Substitutions in a minibinder against Fe2+ transport system protein A

The target was Fe2+ transport system protein A from Eubacteriales.

Target sequence: MMTLDKVRRGDMIKIVSIGSAGIKENALRMGINEGAVLTCAEVIPAGPVVLGKHRQEIAIGRNLARSINVELLARVGEARSVNSKLSGEPC

Starting binder sequence: GPELEKELRYLFRFLRNIFTNIEKGKISKKEVKEAIESEEKKFPDNKFLQKILRRIERFVLEVLENKKPDDVMIAVNLKDFTFKMSAQ

Backbone model:
């Protein structure tokens, strides 16, 4: 388990816990809840973390990202998929 | 449609970039106002996007005065064309 500020572009993650109740309530209004599965679209050095799911994108400031615990489900370039897809080609 | 989706993605990236520069200490209130004005000129006939740009300006100026820029969230939902901004 790691914090959201440590994820890399392309990581698929599950939100495990969100900091304080205030942060959690705010995240819920923005469309993020515990248990949500998202992909990291971008990590800007010393800047926000960008997550995406199904025509949604959210940018999260780095301090907030440090208070969000996630589980890494899959990482681009690693062959660790429990239910592998039959597609074997990029693009 | 597809044009509105493209425009909302553009504004999301625009705001994300502003916050990147704020977190780095590289943008002033004057520069924010100038950047917003420049973007408004690109969409002279689009009241929906201009309304979002005015909300962006107010939010960013408030963050520069009263909040930590690394305590914000920005969201776009392309299914219902919502654009949300929040600071902790």
């Amino acid at each position: 388990m790691m914090t959201l500020d440590k994820v890399r572009r392309g990581d698929m993650i599950k939100i495990v816990s969100i900091g304080s109740a205030g942060i959690k309530e705010n995240a819920l209004r923005m469309g993020i809840n515990e248990g949500a599965v998202l992909t990291c679209a971008e990590v800007i050095p010393a800047g926000p973390v960008v997550l995406g799911k199904h025509r949604q994108e959210i940018a999260i400031g780095r301090n907030l990202a440090r208070s969000i615990n996630v589980e890494l489900l899959a990482r681009v370039g690693e062959a660790r998929s429990v239910n592998s897809k039959l597609s074997g080609e990029p693009c | 449609g597809p044009e509105l989706e493209k425009e909302l993605r553009y504004l999301f990236r625009f705001l994300r970039n502003i916050f990147t520069n704020i977190e780095k200490g590289k943008i002033s209130k004057k520069e924010v106002k100038e950047a917003i004005e420049s973007e408004e000129k690109k969409f002279p006939d689009n009241k929906f996007l201009q309304k979002i740009l005015r909300r962006i300006e107010r939010f960013v100026l408030e963050v520069l005065e009263n909040k930590k820029p690394d305590d914000v969230m920005i969201a776009v939902n392309l299914k219902d064309f919502t654009f949300k901004m929040s600071a902790q």

All structures and binding outcomes described here were computed, not measured.

In step 1, binder Ile74 was changed to Asp and Gln88 to Leu, and predicted recognition of the target was far poorer. Ile74, in the binder's first strand, had paired its backbone with target Ala59 and rested against it, while the terminal Gln88 had touched target Ile23 and Leu64. The variant could not be placed reliably. A charge beside nonpolar Ala59 was a plausible cause, although neither substitution was tested alone.

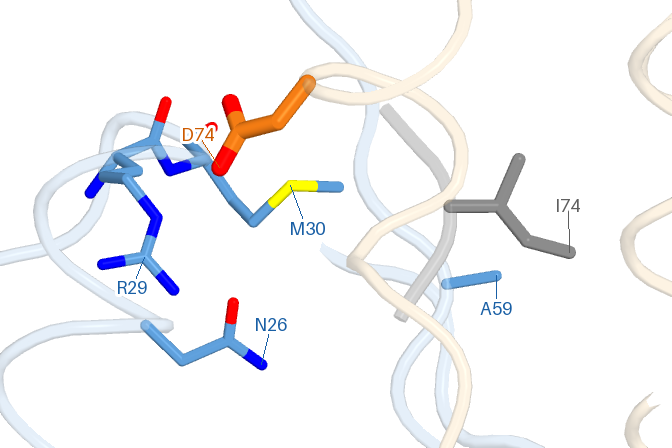
Ile74 to Asp near target Asn26, Met30 and Ala59, with the old side chain gray, the new one orange and target residues blue. Only one of the repeated predictions is pictured each time, with dashes for its possible hydrogen bonds; the description keeps to bonds found in a majority of the models.

Step 2 combined Phe12 to Trp, Arg16 to Asp, Ile74 to Leu and Leu78 to Met: a much worse predicted binder, with no dependable pose. In the binder's first helix, Phe12 had covered target Val50, Glu57, Ile58 and Ala59, and Arg16 had formed a salt bridge with target Glu42. Trp may have been too bulky for that patch, and Asp may have been repelled by the glutamate.

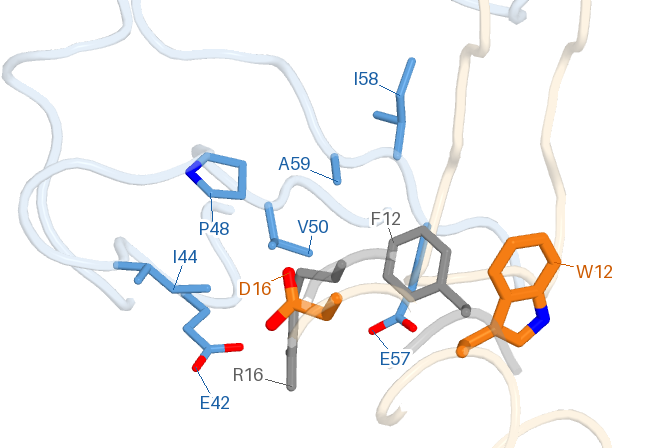
Phe12 to Trp and Arg16 to Asp, with target Glu42, Ile44, Val50 and Ala59.

Step 3 concerned Thr20 to Ile and Leu78 to Asn, and modelled binding worsened sharply. Thr20, in the first helix, had touched target Ile44. Leu78, in the loop after the first strand, had lain against target Arg55 and bonded to its backbone. No reliable complex emerged, and these earlier contacts did not explain so large a loss.

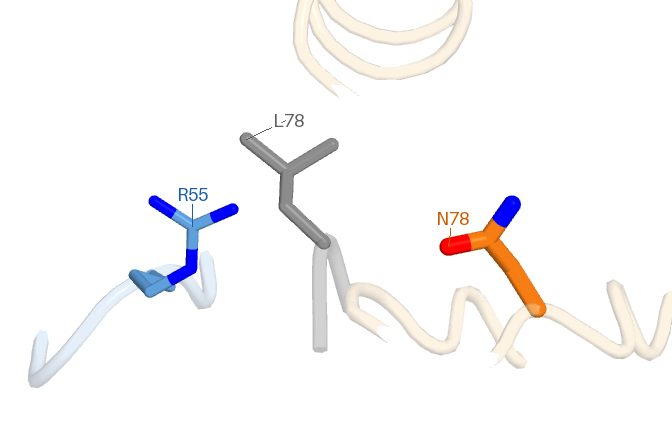
Leu78 to Asn beside target Arg55.

For predicted binding, Asp71 to Asn with Ala75 to Val in step 4 was beneficial. In the loop before the first strand, Asn71 kept the hydrogen bond to target Asn63. On the strand, Ala75 had reached only target Ile58, whereas Val also reached Met30, Ile32 and Gln56. Binder Arg9 gained a salt bridge with target Glu57. Fuller coverage of a largely nonpolar surface may have helped, though the substitutions were not separated. This variant became the working design.

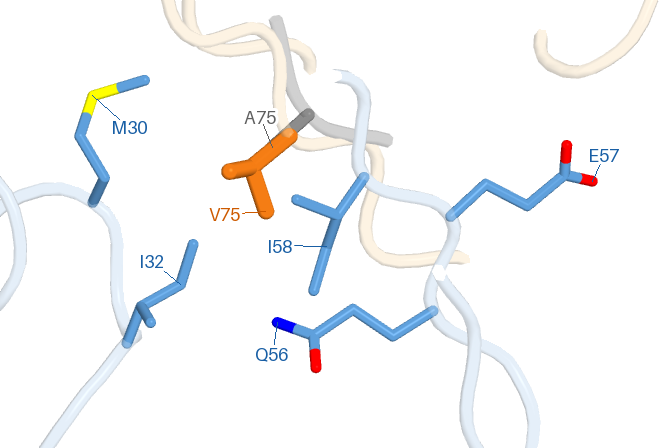
Ala75 to Val among target Met30, Ile32, Gln56 and Ile58.

In the step 5 variant, carrying Arg9 to Asn, Phe12 to Lys, Thr20 to Leu and Glu23 to Asp, computed recognition was far poorer than in the working design. All lay in the first helix, and the model found no convincing placement. Asn could not reproduce the salt bridge to target Glu57, and Lys brought a charge to where the Phe ring had covered target Val50 and Ala59. Either could have contributed.

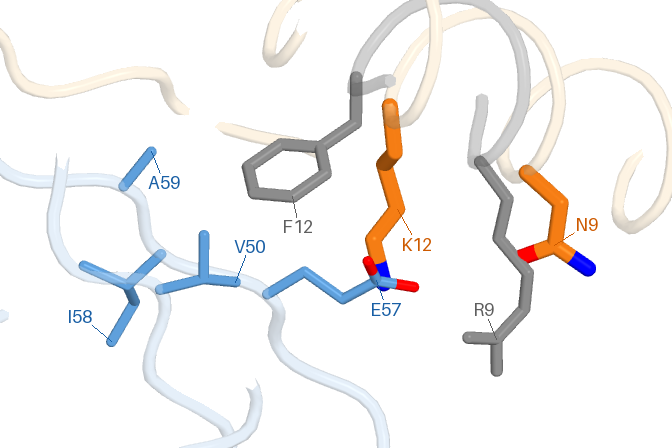
Phe12 to Lys and Arg9 to Asn, with target Val50, Glu57, Ile58 and Ala59.

Step 6 introduced Arg16 to His, Val76 to Thr, Asn77 to Val and Lys84 to Gln: a much worse binder by prediction. Val76 had paired with the backbone of target Glu57. Lys84, in the second strand, had hydrogen-bonded to the backbone of target Arg29 and leaned on Met30. The shorter Gln may have lacked that reach, and His would poorly replace Arg opposite target Glu42, but the variant's pose was too uncertain to tell.

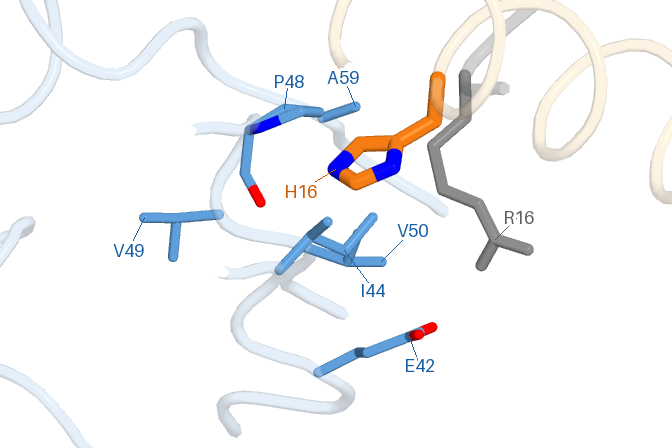
Arg16 to His near target Glu42, Ile44, Pro48 and Val50.

With Phe12 to Thr, Arg16 to His, Lys24 to Val and Asn77 to Gln in step 7, expected binding worsened greatly. Lys24 had touched target Ala46, and Asn77 had only grazed target Arg55 and Gln56. No trustworthy pose was obtained. One possible cause was that the small Thr left uncovered the patch occupied by Phe12.

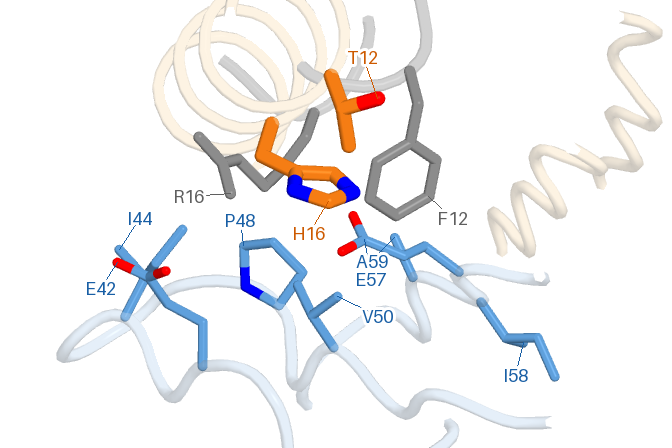
Arg16 to His and Phe12 to Thr, with target Glu42, Ile44, Val50 and Glu57.

As far as predicted binding went, step 8 (Glu5 to Asp, Asp70 to Asn, Ile74 to Leu and Lys79 to Glu) was about neutral. Asp5 preserved the salt bridge to target Arg55, and Glu79 added another. Asn70 kept backbone bonds to target Asn63 and Leu64, and Leu74 met target Ala59 as Ile had. Lost packing elsewhere, including that of binder Phe12 on target Val50, may have offset the new charge pair. The substitutions were not retained.

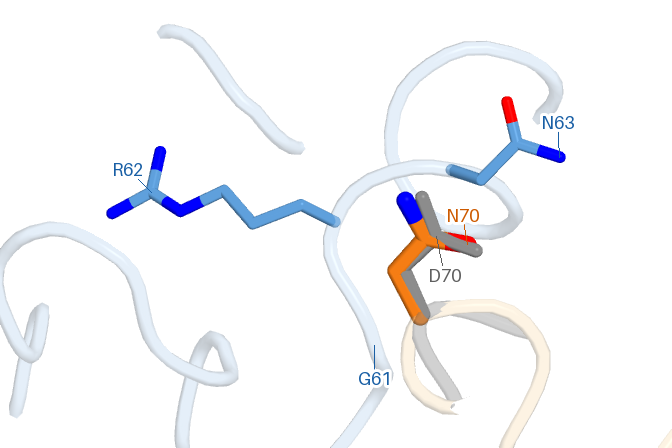
Asp70 to Asn beside target Gly61, Arg62 and Asn63.

In the step 9 variant, with Glu5 to Lys, Lys24 to Phe, Asp70 to Trp and Asn71 to Trp, modelled recognition was far poorer. The binder had no well-defined position on the target. Lys5 put a like charge opposite target Arg55, and adjacent tryptophans may have crowded the loop that had hydrogen-bonded to the start of the target helix around Asn63.

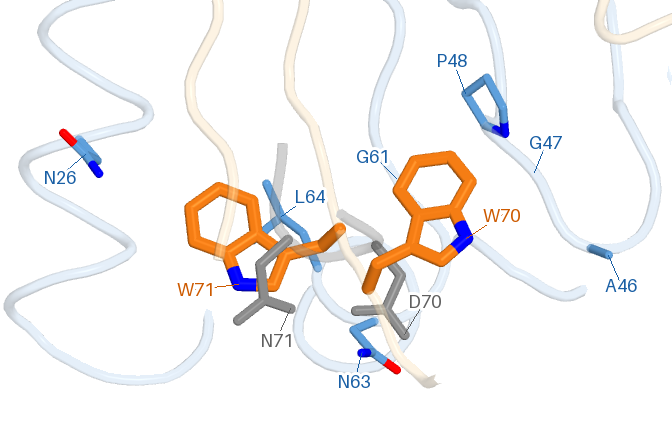
Asp70 to Trp and Asn71 to Trp, with target Pro48, Gly61, Asn63 and Leu64.

Step 10 combined Pro44 to Ser, Asp70 to Glu, Ile74 to Phe and Val75 to Ser: a better predicted binder. Glu70 kept the backbone bonds to target Arg62, Asn63 and Leu64, and Phe74 kept both pairing and packing at target Ala59. Ser75 still touched target Met30 and Ile58 but no longer Ile32 or Gln56, suggesting that the wider reach of Val was dispensable. Binder Ser44 lay in a loop without lasting target contact. The contacts did not clearly explain the gain. All four substitutions entered the working design.

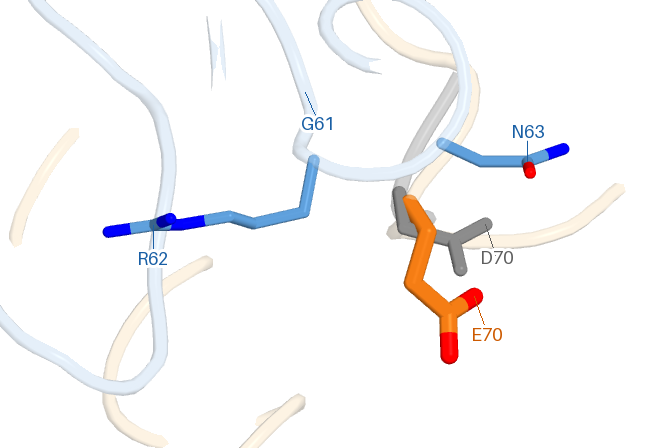
Asp70 to Glu beside target Gly61, Arg62 and Asn63.

Step 11 concerned Phe74 to Met, Ser75 to Tyr, Val76 to Ser and Lys84 to Ala, and computed binding worsened severely, leaving no credible pose. Position 75 had accepted Ala, Val and Ser next to target Ile58, so Tyr may have been too large. Ser76 also favors a strand less than Val does, and Ala84 could not supply the side-chain hydrogen bond to target Arg29.

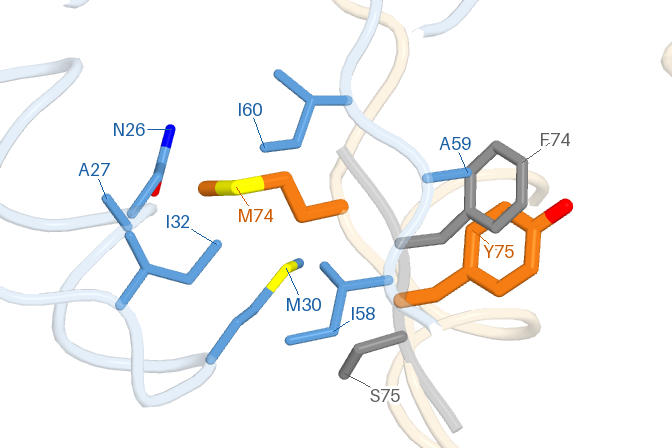
Phe74 to Met and Ser75 to Tyr, with target Met30, Ile32, Ile58 and Ala59.

For predicted binding, Glu5 to Tyr, Arg16 to Leu, Val72 to Ser and Met73 to Gln in step 12 were strongly detrimental. Positions 5 and 16 lost their salt bridges to target Arg55 and Glu42, although binder Arg13 took over the latter. Ser72 kept the backbone bond to target Gly61. Gln73 stayed against target Met30 and Leu64 but lost Ala27, and its polar amide probably suited that nonpolar site poorly.

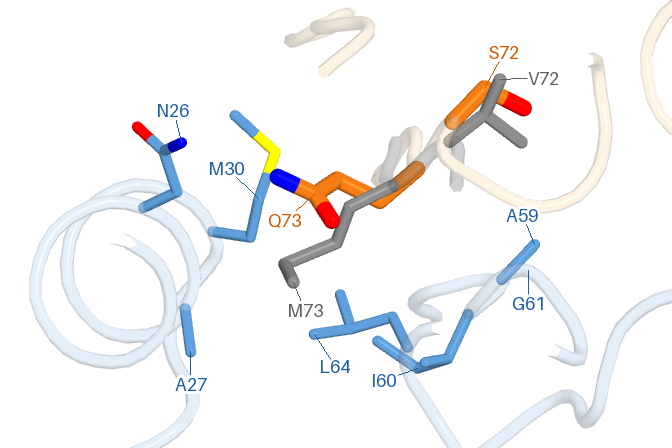
Met73 to Gln and Val72 to Ser, with target Ala27, Met30, Gly61 and Leu64.

In the step 13 variant, with Arg16 to Gly, Thr20 to Trp, Val72 to Tyr and Met73 to Tyr, expected recognition was far poorer. The rings did find contacts: Trp20 with target Ile44 and Pro45, Tyr72 with target Pro48, and Tyr73 with target Asn26 in place of Ala27. However, Gly16 gave up the bridge to target Glu42, and binder Ser75 lost target Met30. Glycine may have weakened the helix, and the bulky rings may have disturbed the seating of the strand.

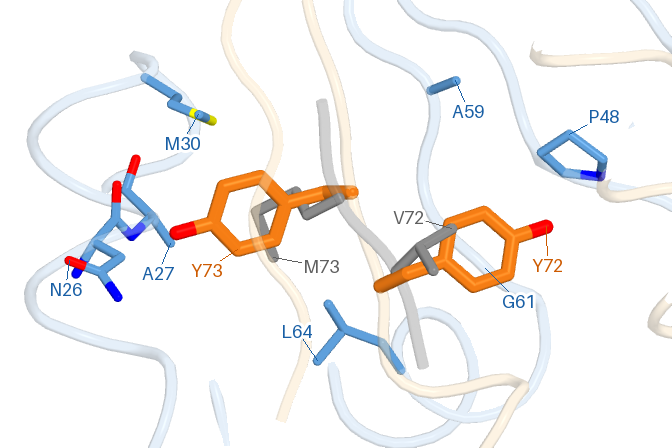
Met73 to Tyr and Val72 to Tyr, with target Asn26, Met30, Pro48 and Leu64.

Step 14 introduced Phe12 to Ile, Glu23 to Val, Val72 to Glu and Gln88 to Met: a much worse binder in the model, which could not dock it reliably. Glu23 had rested on target Ala46 and Gly47, and Gln88 had hydrogen-bonded to the backbone of target Gly22. Loss of the Phe12 ring and a new charge beside the pairing with target Gly61 were both plausible causes.

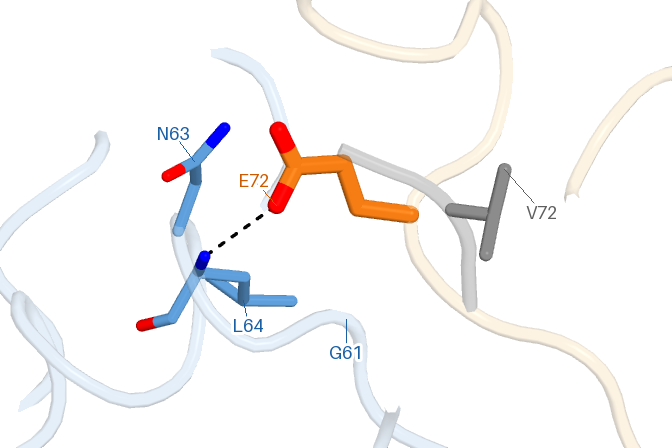
Val72 to Glu near target Gly61, Asn63 and Leu64.

With Val32 to Ile and Asn77 to Asp in step 15, predicted binding roughly held. Binder position 32, in the second helix, had no persistent target contact with either side chain. Asp77, like Asn, merely brushed target Arg55 and Gln56 and formed no salt bridge. The working design was unchanged.

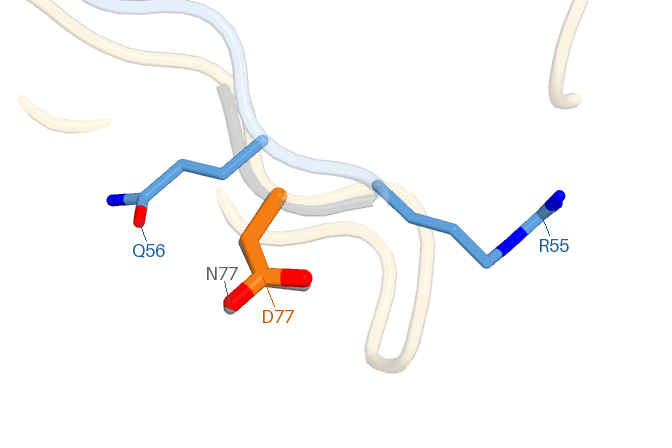
Asn77 to Asp beside target Arg55 and Gln56.

As far as computed binding went, step 16 (Glu5 to Lys, Phe12 to Val, Glu23 to Trp and Val72 to Ile) was highly detrimental. Lys5 no longer engaged target Arg55, and Val12 only skimmed target Glu57, abandoning the rest of the patch that Phe had covered. Ile72 kept its backbone bond. Trp23 spread over target Ala46, Gly47 and Pro48, but this added loop contact apparently could not compensate.

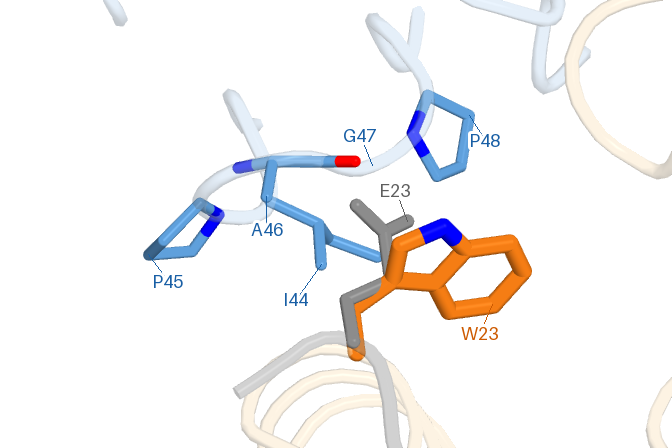
Glu23 to Trp with target Ile44, Pro45, Ala46, Gly47 and Pro48.

In the step 17 variant, with Asn77 to Asp and Gln88 to Asn, predicted recognition was essentially intact. Asp77 settled against target Gln56. The shorter Asn88 kept target Ile23, lost Leu64 and hydrogen-bonded to Asn26 instead of Gly22, which suggested an adaptable binder terminus. Neither substitution was carried forward.

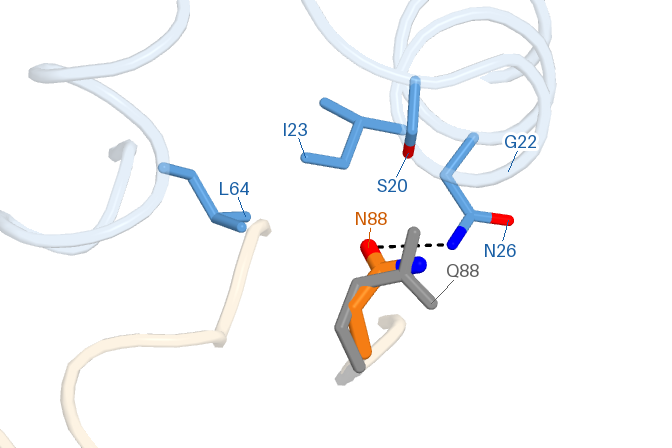
Gln88 to Asn near target Gly22, Ile23, Asn26 and Leu64.

Step 18 combined Glu5 to Gln, Phe19 to Asn, Lys24 to Ser and Leu78 to Tyr: no appreciable change in modelled binding. The helix substitutions removed the salt bridge to target Arg55 and weakened or removed packing on target Pro48 and Ala46. Tyr78 kept its backbone pairing with Arg55 and added packing and a hydrogen bond to target Glu57. Either the lost contacts mattered little or Tyr offset them. The working design stayed as it was.

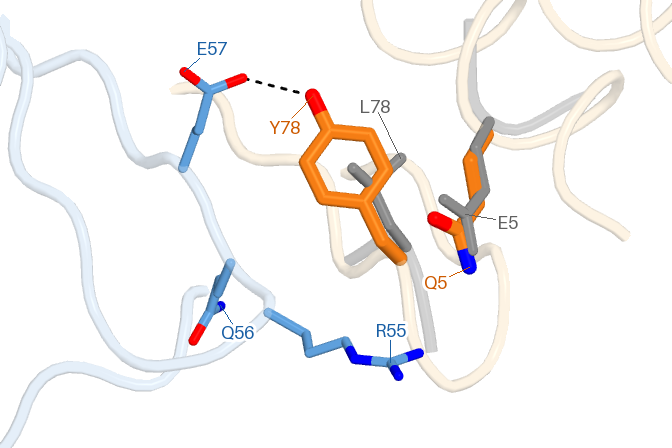
Leu78 to Tyr and Glu5 to Gln, with target Arg55, Gln56 and Glu57.

Step 19 concerned Arg16 to Val, Glu23 to Ser, Met73 to Ile and Ser86 to Ala, and predicted binding improved. Ile73 kept target Ala27, Met30 and Leu64 and added Ile58 and Ile60, suggesting that a branched aliphatic chain fitted well between the target's helices and strand. Val16 rested on target Pro48, while binder Arg13 assumed the salt bridge to target Glu42 and binder Arg9 regained target Glu57. Ser23 only grazed target Ala46, and Ala86 sat against target Asn26. No substitution could be credited alone, and all four were kept.

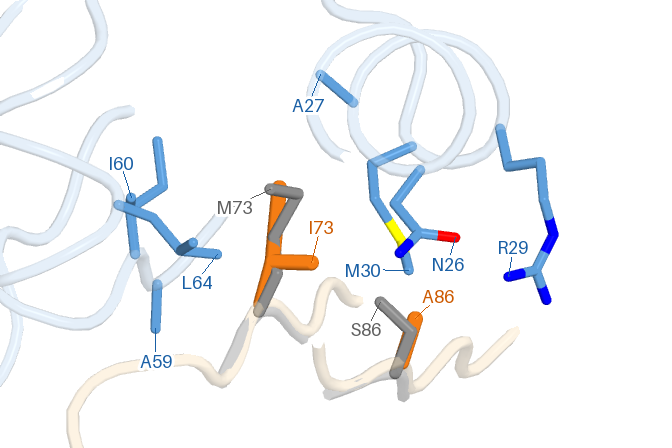
Met73 to Ile and Ser86 to Ala, with target Asn26, Ala27, Met30, Ile60 and Leu64.

The step 19 variant was the best design overall and was predicted to bind far better than the start. It carried Asn71 from step 4; Ser44, Glu70, Phe74 and Ser75 from step 10; and Val16, Ser23, Ile73 and Ala86 from step 19.

Final binder sequence: GPELEKELRYLFRFLVNIFTNISKGKISKKEVKEAIESEEKKFSDNKFLQKILRRIERFVLEVLENKKPENVIFSVNLKDFTFKMAAQ

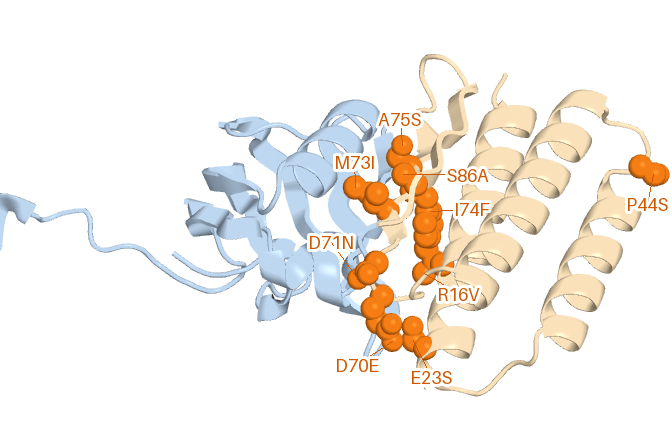
The final complex, with the target pale blue, the binder pale orange and side chains that differ from the start as orange spheres.

The predictions favored a binder that laid a strand along the target's own, with the backbones of binder positions 72, 74, 76 and 78 paired to target Gly61, Ala59, Glu57 and Arg55. Along it they favored Val at 72, a nonaromatic hydrophobic residue such as Ile at 73, a hydrophobic residue at 74 (Ile, Leu or Phe) and a small one at 75. Acidic or amide side chains suited positions 70 and 71 beside target Asn63. On the first helix, the favored arrangement was Phe12 over target Val50 and Ala59, with arginines facing target Glu42 and Glu57, although the partner for Glu42 could sit at either 13 or 16. Position 5, opposite target Arg55, accepted Glu, Asp or Gln.

Every variant that replaced binder Phe12, Thr20, Val72, Val76 or Lys84 was predicted to bind far worse, though always alongside other substitutions. With the same caveat, the predictions argued against Lys at 5, Asp at 74, Gln or Tyr at 73, and large aromatic residues at 70, 71 or 75.